Student: How can a nanobody grip a site where greasy side chains, which favor burial, lie among charges and backbone groups that need polar partners? The target is a polyketide cyclase/dehydrase from Alishewanella.

Target sequence: MPLVNYRVKVHASANKLWDMMLDKMRRPDKYVPGIVRVAILREHSANCIEREMETAQGKVIRELIVAEPLTLTVIFKSYQDEVYSGFVTNTIFEEDDGVYLDYTLNWTLKPGKSAAQPDSFWQETIKNAVLHAKQLAES

Starting nanobody: EVQLVESGGGLVQPGRSLTLSCAASGFTVSDFNMGWYRQAPGKQRELVAAIIGGGTWYADSVKGRFTISRDNAKNSIYLQMNSLRPEDTALYYCAAGAYLYPFDYWGQGTQVTVSS

Folding the sequences together gives this model.
Amino acid sequence: MPLVNYRVKVHASANKLWDMMLDKMRRPDKYVPGIVRVAILREHSANCIEREMETAQGKVIRELIVAEPLTLTVIFKSYQDEVYSGFVTNTIFEEDDGVYLDYTLNWTLKPGKSAAQPDSFWQETIKNAVLHAKQLAES
Amino acid sequence: EVQLVESGGGLVQPGRSLTLSCAASGFTVSDFNMGWYRQAPGKQRELVAAIIGGGTWYADSVKGRFTISRDNAKNSIYLQMNSLRPEDTALYYCAAGAYLYPFDYWGQGTQVTVSS
């Protein structure tokens, strides 16, 4: 039942990083390797969408995504996952010494399901995801 | 067509080494999380090693003995298995999964048998 996070300092402005997070919300194919198709299934508001994306392997992923500009947070909820329920957040923290990016994954197993990967796998996954976003923001 | 084809399994004595290979087609291995699972008779399939973005992950039972690697030019991943033990006997599967998602695609597997 993974509850994991990783936070890093990003050498870019909070505005640049926020614009990237909003662009990623609508164009994950520009930011996430292996995404070959993206469709916006519903637009509830400018900051609240249901998104479908497809991987090169043919996996279809559907998420409800909400961006909250006052908290600089984007929330992702998969609503068709067979194994897990929960959410992922991407949050910008503006601190005295700079700008930080935090990814947090908080999932629970659905009834009768078992994990195919241990929590330490998801910790490594979240760490590498936020480091990738940092690299893109600083380039 | 997406395919994962494992090779390199066989019968080996305890303490010896083997290298498993997995050739991928239909997608680029560097765009995905890649890993090795194993399944011993009567047991559930377990993840033993993975490449996750720029990092690696290993199960405690194989740390220091097994090494996962990737060759982008050959679109392949490998598992170097050193100091093999009888409990490493299993069918070994190459696996792939989308970034931030579980492994959900497997090859047919290659058998590793560690016996005197």

Tutor: We can compare mutants, though every structure and outcome here is a prediction, with no measurement behind it. Each comes from the parent, the best design so far. Numbering runs sequentially along each chain, without an antibody scheme, and residues belong to the binder unless assigned to the target.

Student: What about I52->R, G97->L and Y105->Q? In CDR2, I52 lies against target F121, E124 and T125, while its backbone hydrogen-bonds to target N128. The other two, in CDR3, graze target Q57.

Tutor: Together they are predicted to be severely damaging, and no reliable binding arrangement emerges. Arginine may suit the partly hydrophobic patch poorly, but its effect isn't isolated.

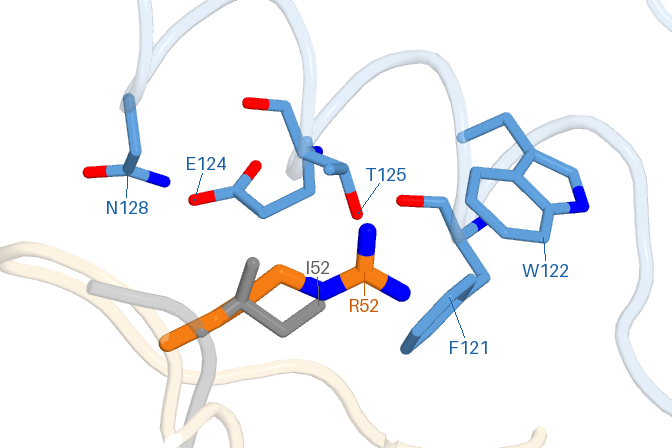
I52->R is overlaid on the parent's pose near target F121, E124 and T125, with the old side chain gray, the new orange and target residues blue. Only one of the repeated predictions is pictured each time, with dashes for its possible hydrogen bonds; the text follows the consensus of the predictions, so the two can differ.

Student: And Y101->A? This CDR3 tyrosine rests on target M53 and I61 and hydrogen-bonds to target E63.

Tutor: That is predicted to be damaging. Alanine merely brushes target F121 and W122. A methyl group probably cannot reach the strand surface that the ring covers.

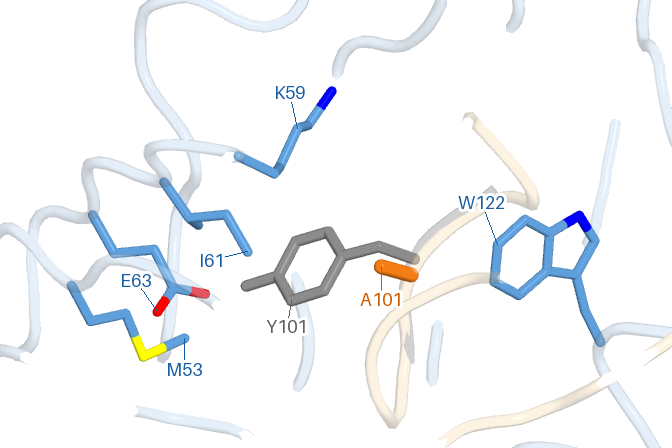
Y101->A is shown with target M53, I61 and E63.

Student: In CDR3, A98 skims target T55 and Q57, while F103 meets target Q117 and F121. What do A98->R and F103->L do?

Tutor: The pair is predicted to be highly damaging, leaving the nanobody's placement uncertain. Crowding by arginine or loss of the aromatic ring could be responsible.

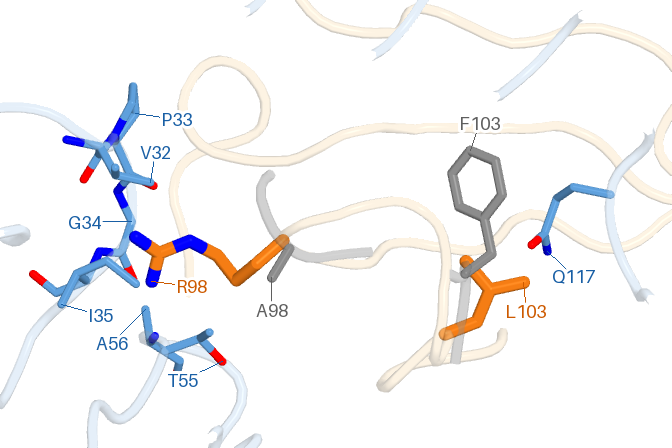
A98->R and F103->L are overlaid on the parent's pose near target T55 and Q117.

Student: Suppose Y101->V replaces the ring on target M53 and I61, and G53->H enlarges a CDR2 residue just touching target N128?

Tutor: This mutant is predicted to be damaging. H53 reaches target H132 and V101 contacts target K59 and I61, but hydrogen bonds from positions 101 and 52 to target E63 and N128 disappear. Those losses plausibly outweigh the gains.

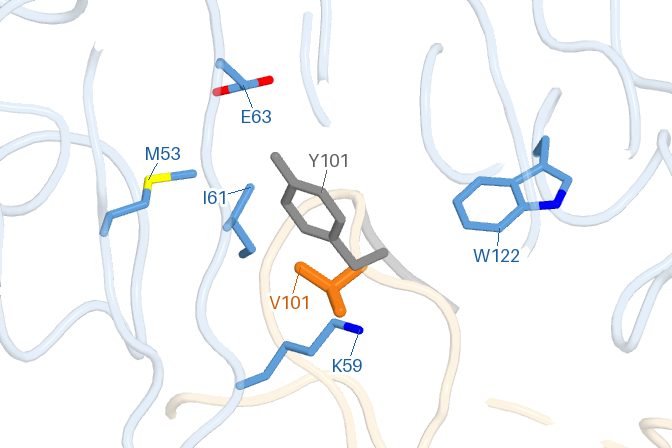
Y101->V appears beside target K59, I61 and E63.

Student: How about Y101->K at that same strand patch, with Y99->P? In CDR3, Y99 touches target V32 and hydrogen-bonds to the backbone of target N128.

Tutor: They are predicted to be very damaging, with no dependable complex. Two rings go at once, and proline may also distort the loop.

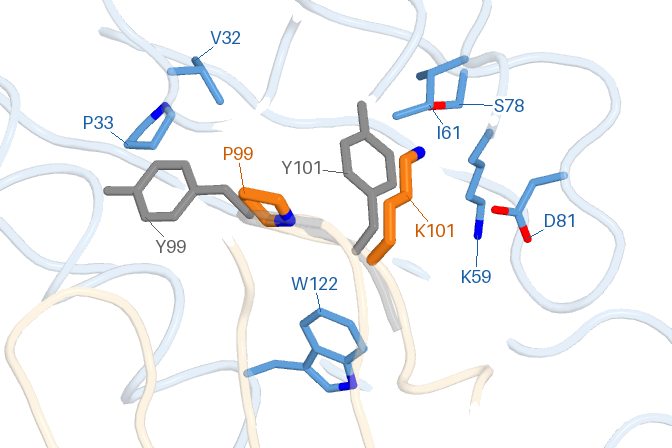
Y99->P and Y101->K are drawn with target V32, K59 and I61.

Student: What if F32->Y joins Y99->P and Y101->K? In CDR1, F32 lies against target G34, T55, A56 and Q57.

Tutor: The trio is also predicted to be severely damaging, and its position is unresolved. An added hydroxyl apparently cannot offset the CDR3 mutations.

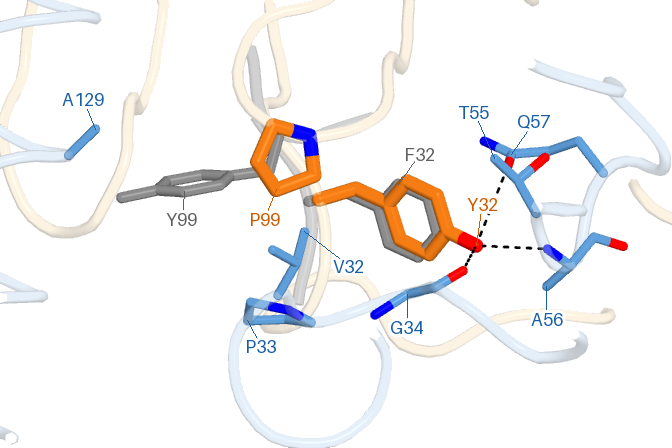
F32->Y and Y99->P appear with target V32, G34 and A56.

Student: Consider Y99->F, P102->E and Y105->W, all in CDR3. The old residues touch target V32 and N128, target W122 and, lightly, target Q57, respectively.

Tutor: That combination is predicted to be strongly damaging. No trustworthy contacts emerge, so a penalty for putting charge beside the target's tryptophan is only a guess.

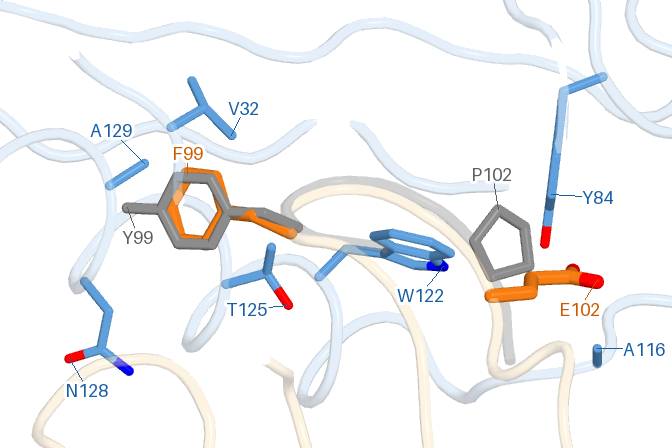
Y99->F and P102->E are shown near target V32, W122 and N128.

Student: In CDR2, W57 covers target P118, S120 and F121, hydrogen-bonding to the serine. What happens with W57->N plus Y101->F, which removes the hydroxyl bonded to target E63?

Tutor: These are predicted to be very damaging, with no settled binding geometry. Losing either the broad indole surface or the hydroxyl might contribute.

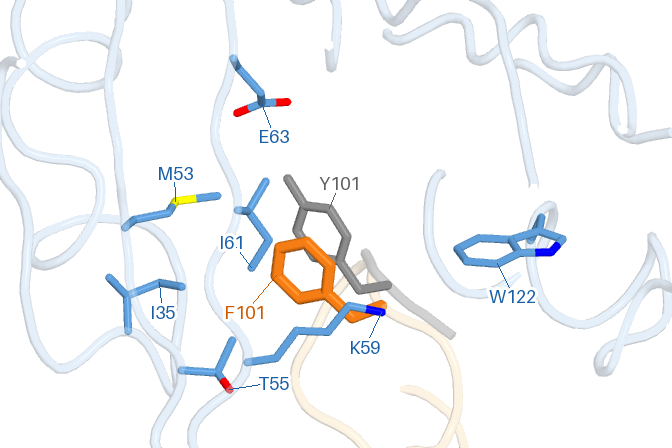
Y101->F is drawn beside target M53, I61 and E63.

Student: And F32->Y alone, where the ring meets target G34 and T55 through Q57?

Tutor: It is predicted to be advantageous, and this mutant becomes the parent. Y32 hydrogen-bonds to the backbone of target G34 and A56, while Y105 settles against target Q57. The hydroxyl likely satisfies exposed loop backbone while the ring keeps its packing.

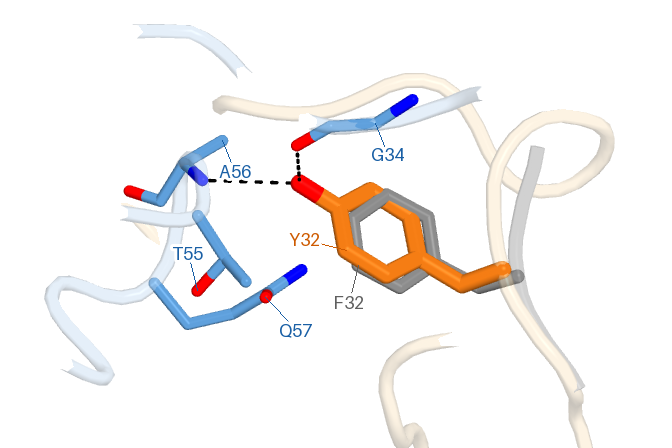
F32->Y appears among target G34, T55, A56 and Q57.

Student: What does W57->T do alone, replacing the indole over target P118, S120 and F121?

Tutor: This single mutation is predicted to be severely damaging, and the nanobody cannot be placed reliably. Threonine can hydrogen-bond, but is probably too small to cover that surface.

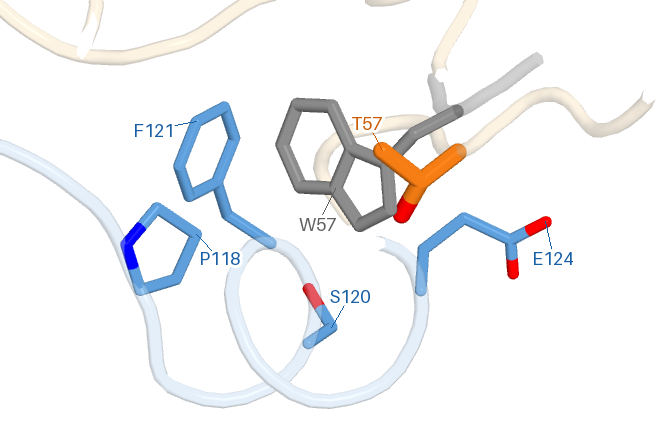
W57->T is shown with target P118, S120 and F121.

Student: Take Y32->L, Y99->W and Y101->F. In this parent, Y32 bonds to target G34 and A56, Y99 rests on target P33, and Y101 bonds to target E63.

Tutor: The set is predicted to be advantageous, so all three carry forward. L32 contacts target A56 and Q57, W99 spans target P33 and H132, and F101 stays on target M53 and I61. Wider coverage by tryptophan may outweigh losing the hydroxyl bonds and D104's salt bridge to target K59, though no mutation earns individual credit.

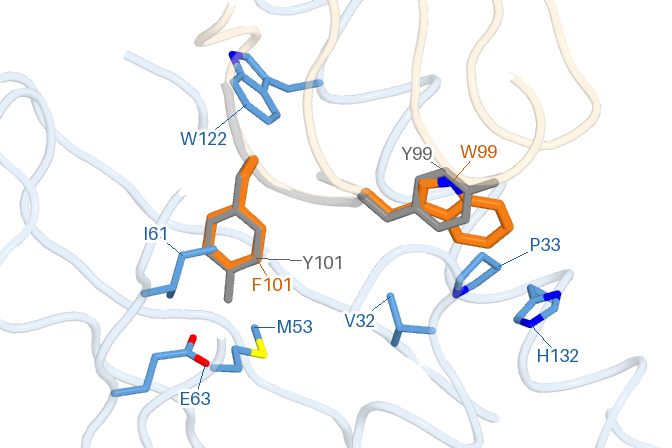
Y99->W and Y101->F appear with target P33, H132, M53 and I61.

Student: How do L32->I, G54->P and L100->F fare? L32 meets target A56 and Q57, G54 in CDR2 grazes target N128, and L100 in CDR3 sits against target T125, I126 and A129.

Tutor: They are predicted to be highly damaging. I32 makes only faint contact, P54 meets target N128, and F100 trades target I126 for target V32 and H132. These stiffer shapes may fit poorly, but the contacts don't explain so large a setback.

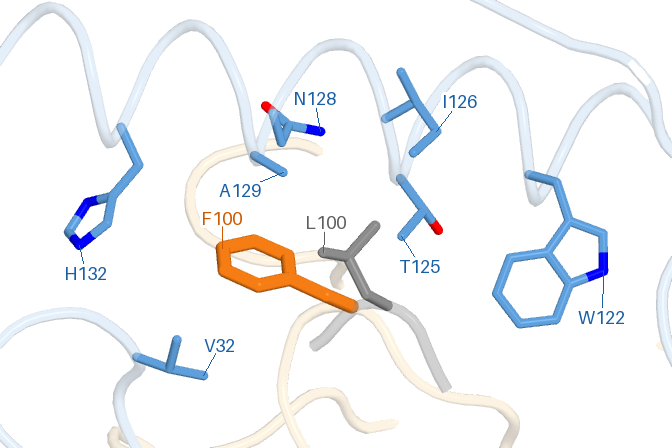
L100->F is drawn with target V32, I126 and H132.

Student: What of D31->G, P102->D and D104->N? In CDR1, D31 contacts target P33 and G34. P102 now touches target Y84 and W122, while D104 in CDR3 bonds to target Q57 and lies against target K59.

Tutor: This mutant is predicted to be strongly damaging and yields no credible complex. Moving charges and loosening two loops could both matter.

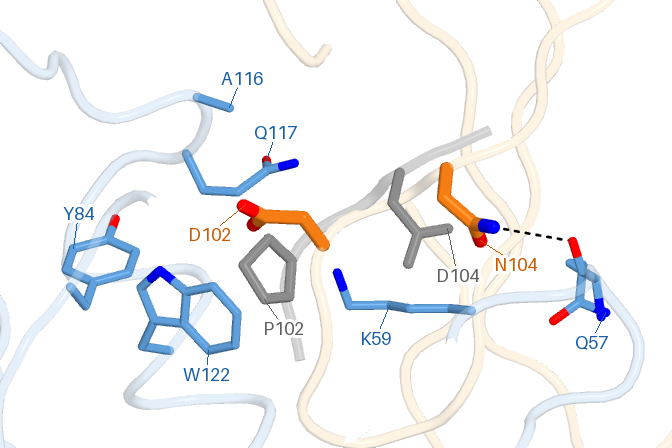
P102->D and D104->N appear near target Q57, K59 and W122.

Student: And L100->M with F101->Y? The leucine lies on the target helix at T125, I126 and A129, the phenylalanine on target M53 and I61.

Tutor: The pair is predicted to be advantageous, giving a new parent. M100 keeps the helix contacts and reaches target V88, while Y101 regains the hydrogen bond to target E63. Flexible hydrophobic reach and a partner for the carboxylate may both help.

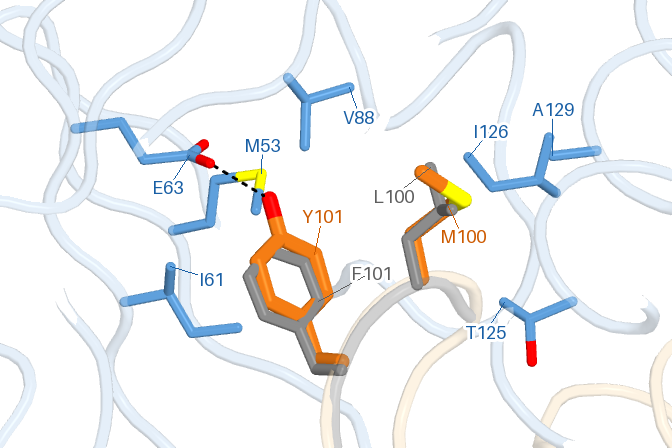
L100->M and F101->Y are shown with target E63, V88 and I126.

Student: What about P102->D by itself, where proline leans on target W122?

Tutor: It is predicted to be tolerated, with essentially no change, so the parent keeps proline. D102 still touches target W122 and hydrogen-bonds to target Q117. That gain may be offset as Y37, M100 and F103 each lose a contact.

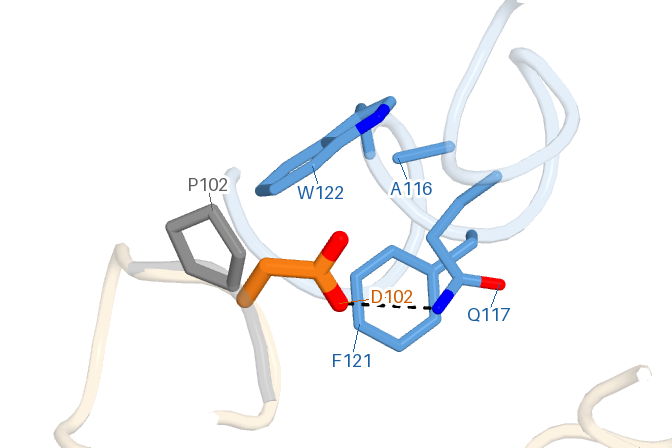
P102->D is drawn beside target Q117 and W122.

Student: Suppose L32->N and W99->F alter the residues on target A56 and Q57 and on target P33 and H132?

Tutor: That is predicted to be damaging. N32 hydrogen-bonds to target Q57 and F99 forms a backbone bond with target P33, but their contacts with target A56 and H132 go. The new bonds seemingly don't repay the lost packing.

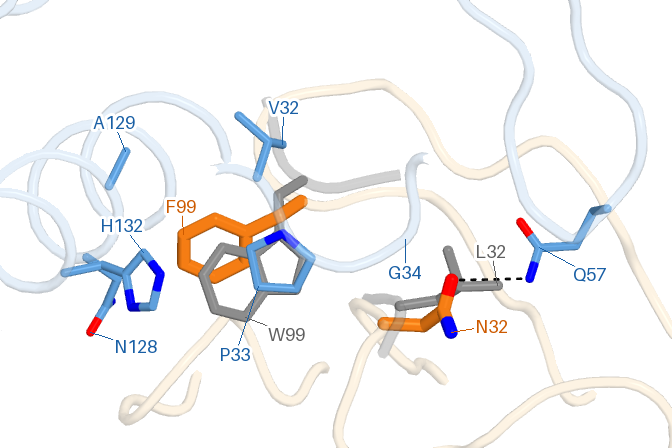
L32->N and W99->F appear with target P33, Q57 and H132.

Student: How about W57->T, A96->R and W99->S? The tryptophans cover the target patches around F121 and P33, and A96 in CDR3 skims target Q57.

Tutor: Together they are predicted to be severely damaging, with no convincing placement. W57->T alone does similar harm in an earlier parent, so it may suffice here.

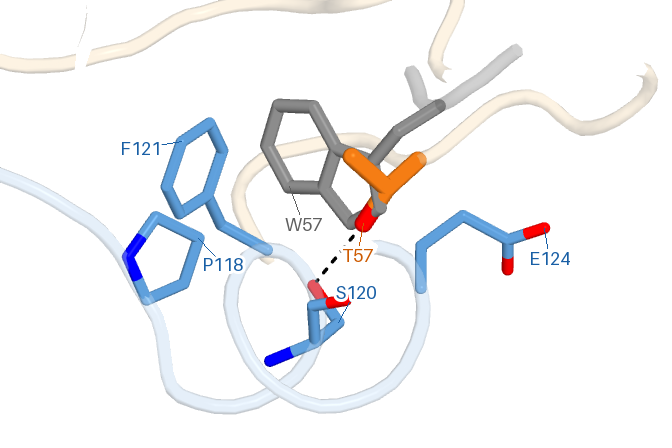
W57->T is shown near target P118, S120 and F121.

Student: Which design comes out best overall?

Tutor: The current parent, predicted to be far better than the start. It carries F32->L, Y99->W and L100->M, with tyrosine restored at 101.

Its sequence: EVQLVESGGGLVQPGRSLTLSCAASGFTVSDLNMGWYRQAPGKQRELVAAIIGGGTWYADSVKGRFTISRDNAKNSIYLQMNSLRPEDTALYYCAAGAWMYPFDYWGQGTQVTVSS

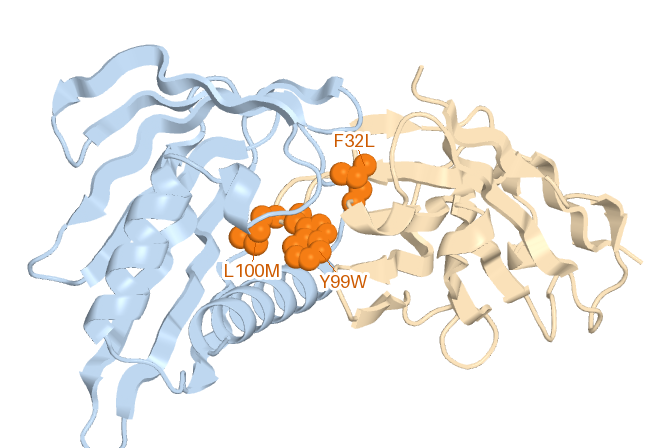
The whole complex shows the target in pale blue and the binder in pale orange, with orange spheres for side chains that differ from the start.

Student: So what does this target want from a binder?

Tutor: The predictions favor broad hydrophobic contact with well-placed polar groups. Single mutations give the clearest support to W57 over target P118, S120 and F121, and to a ring at 101 on target M53 and I61, perhaps best as tyrosine bonding to target E63. Combined mutations suggest tryptophan at 99, spanning target P33 and H132, and flexible methionine at 100, reaching target V88. At 32, tyrosine beats phenylalanine, and leucine serves in the best design.

I52 and F103 flank target F121 in the model, though neither is varied alone, while position 102 accepts proline or aspartate. The predictions disfavor shrinking the aromatics at 57 and 101 and, less certainly, combinations that bring arginine, lysine or new prolines into the contact loops.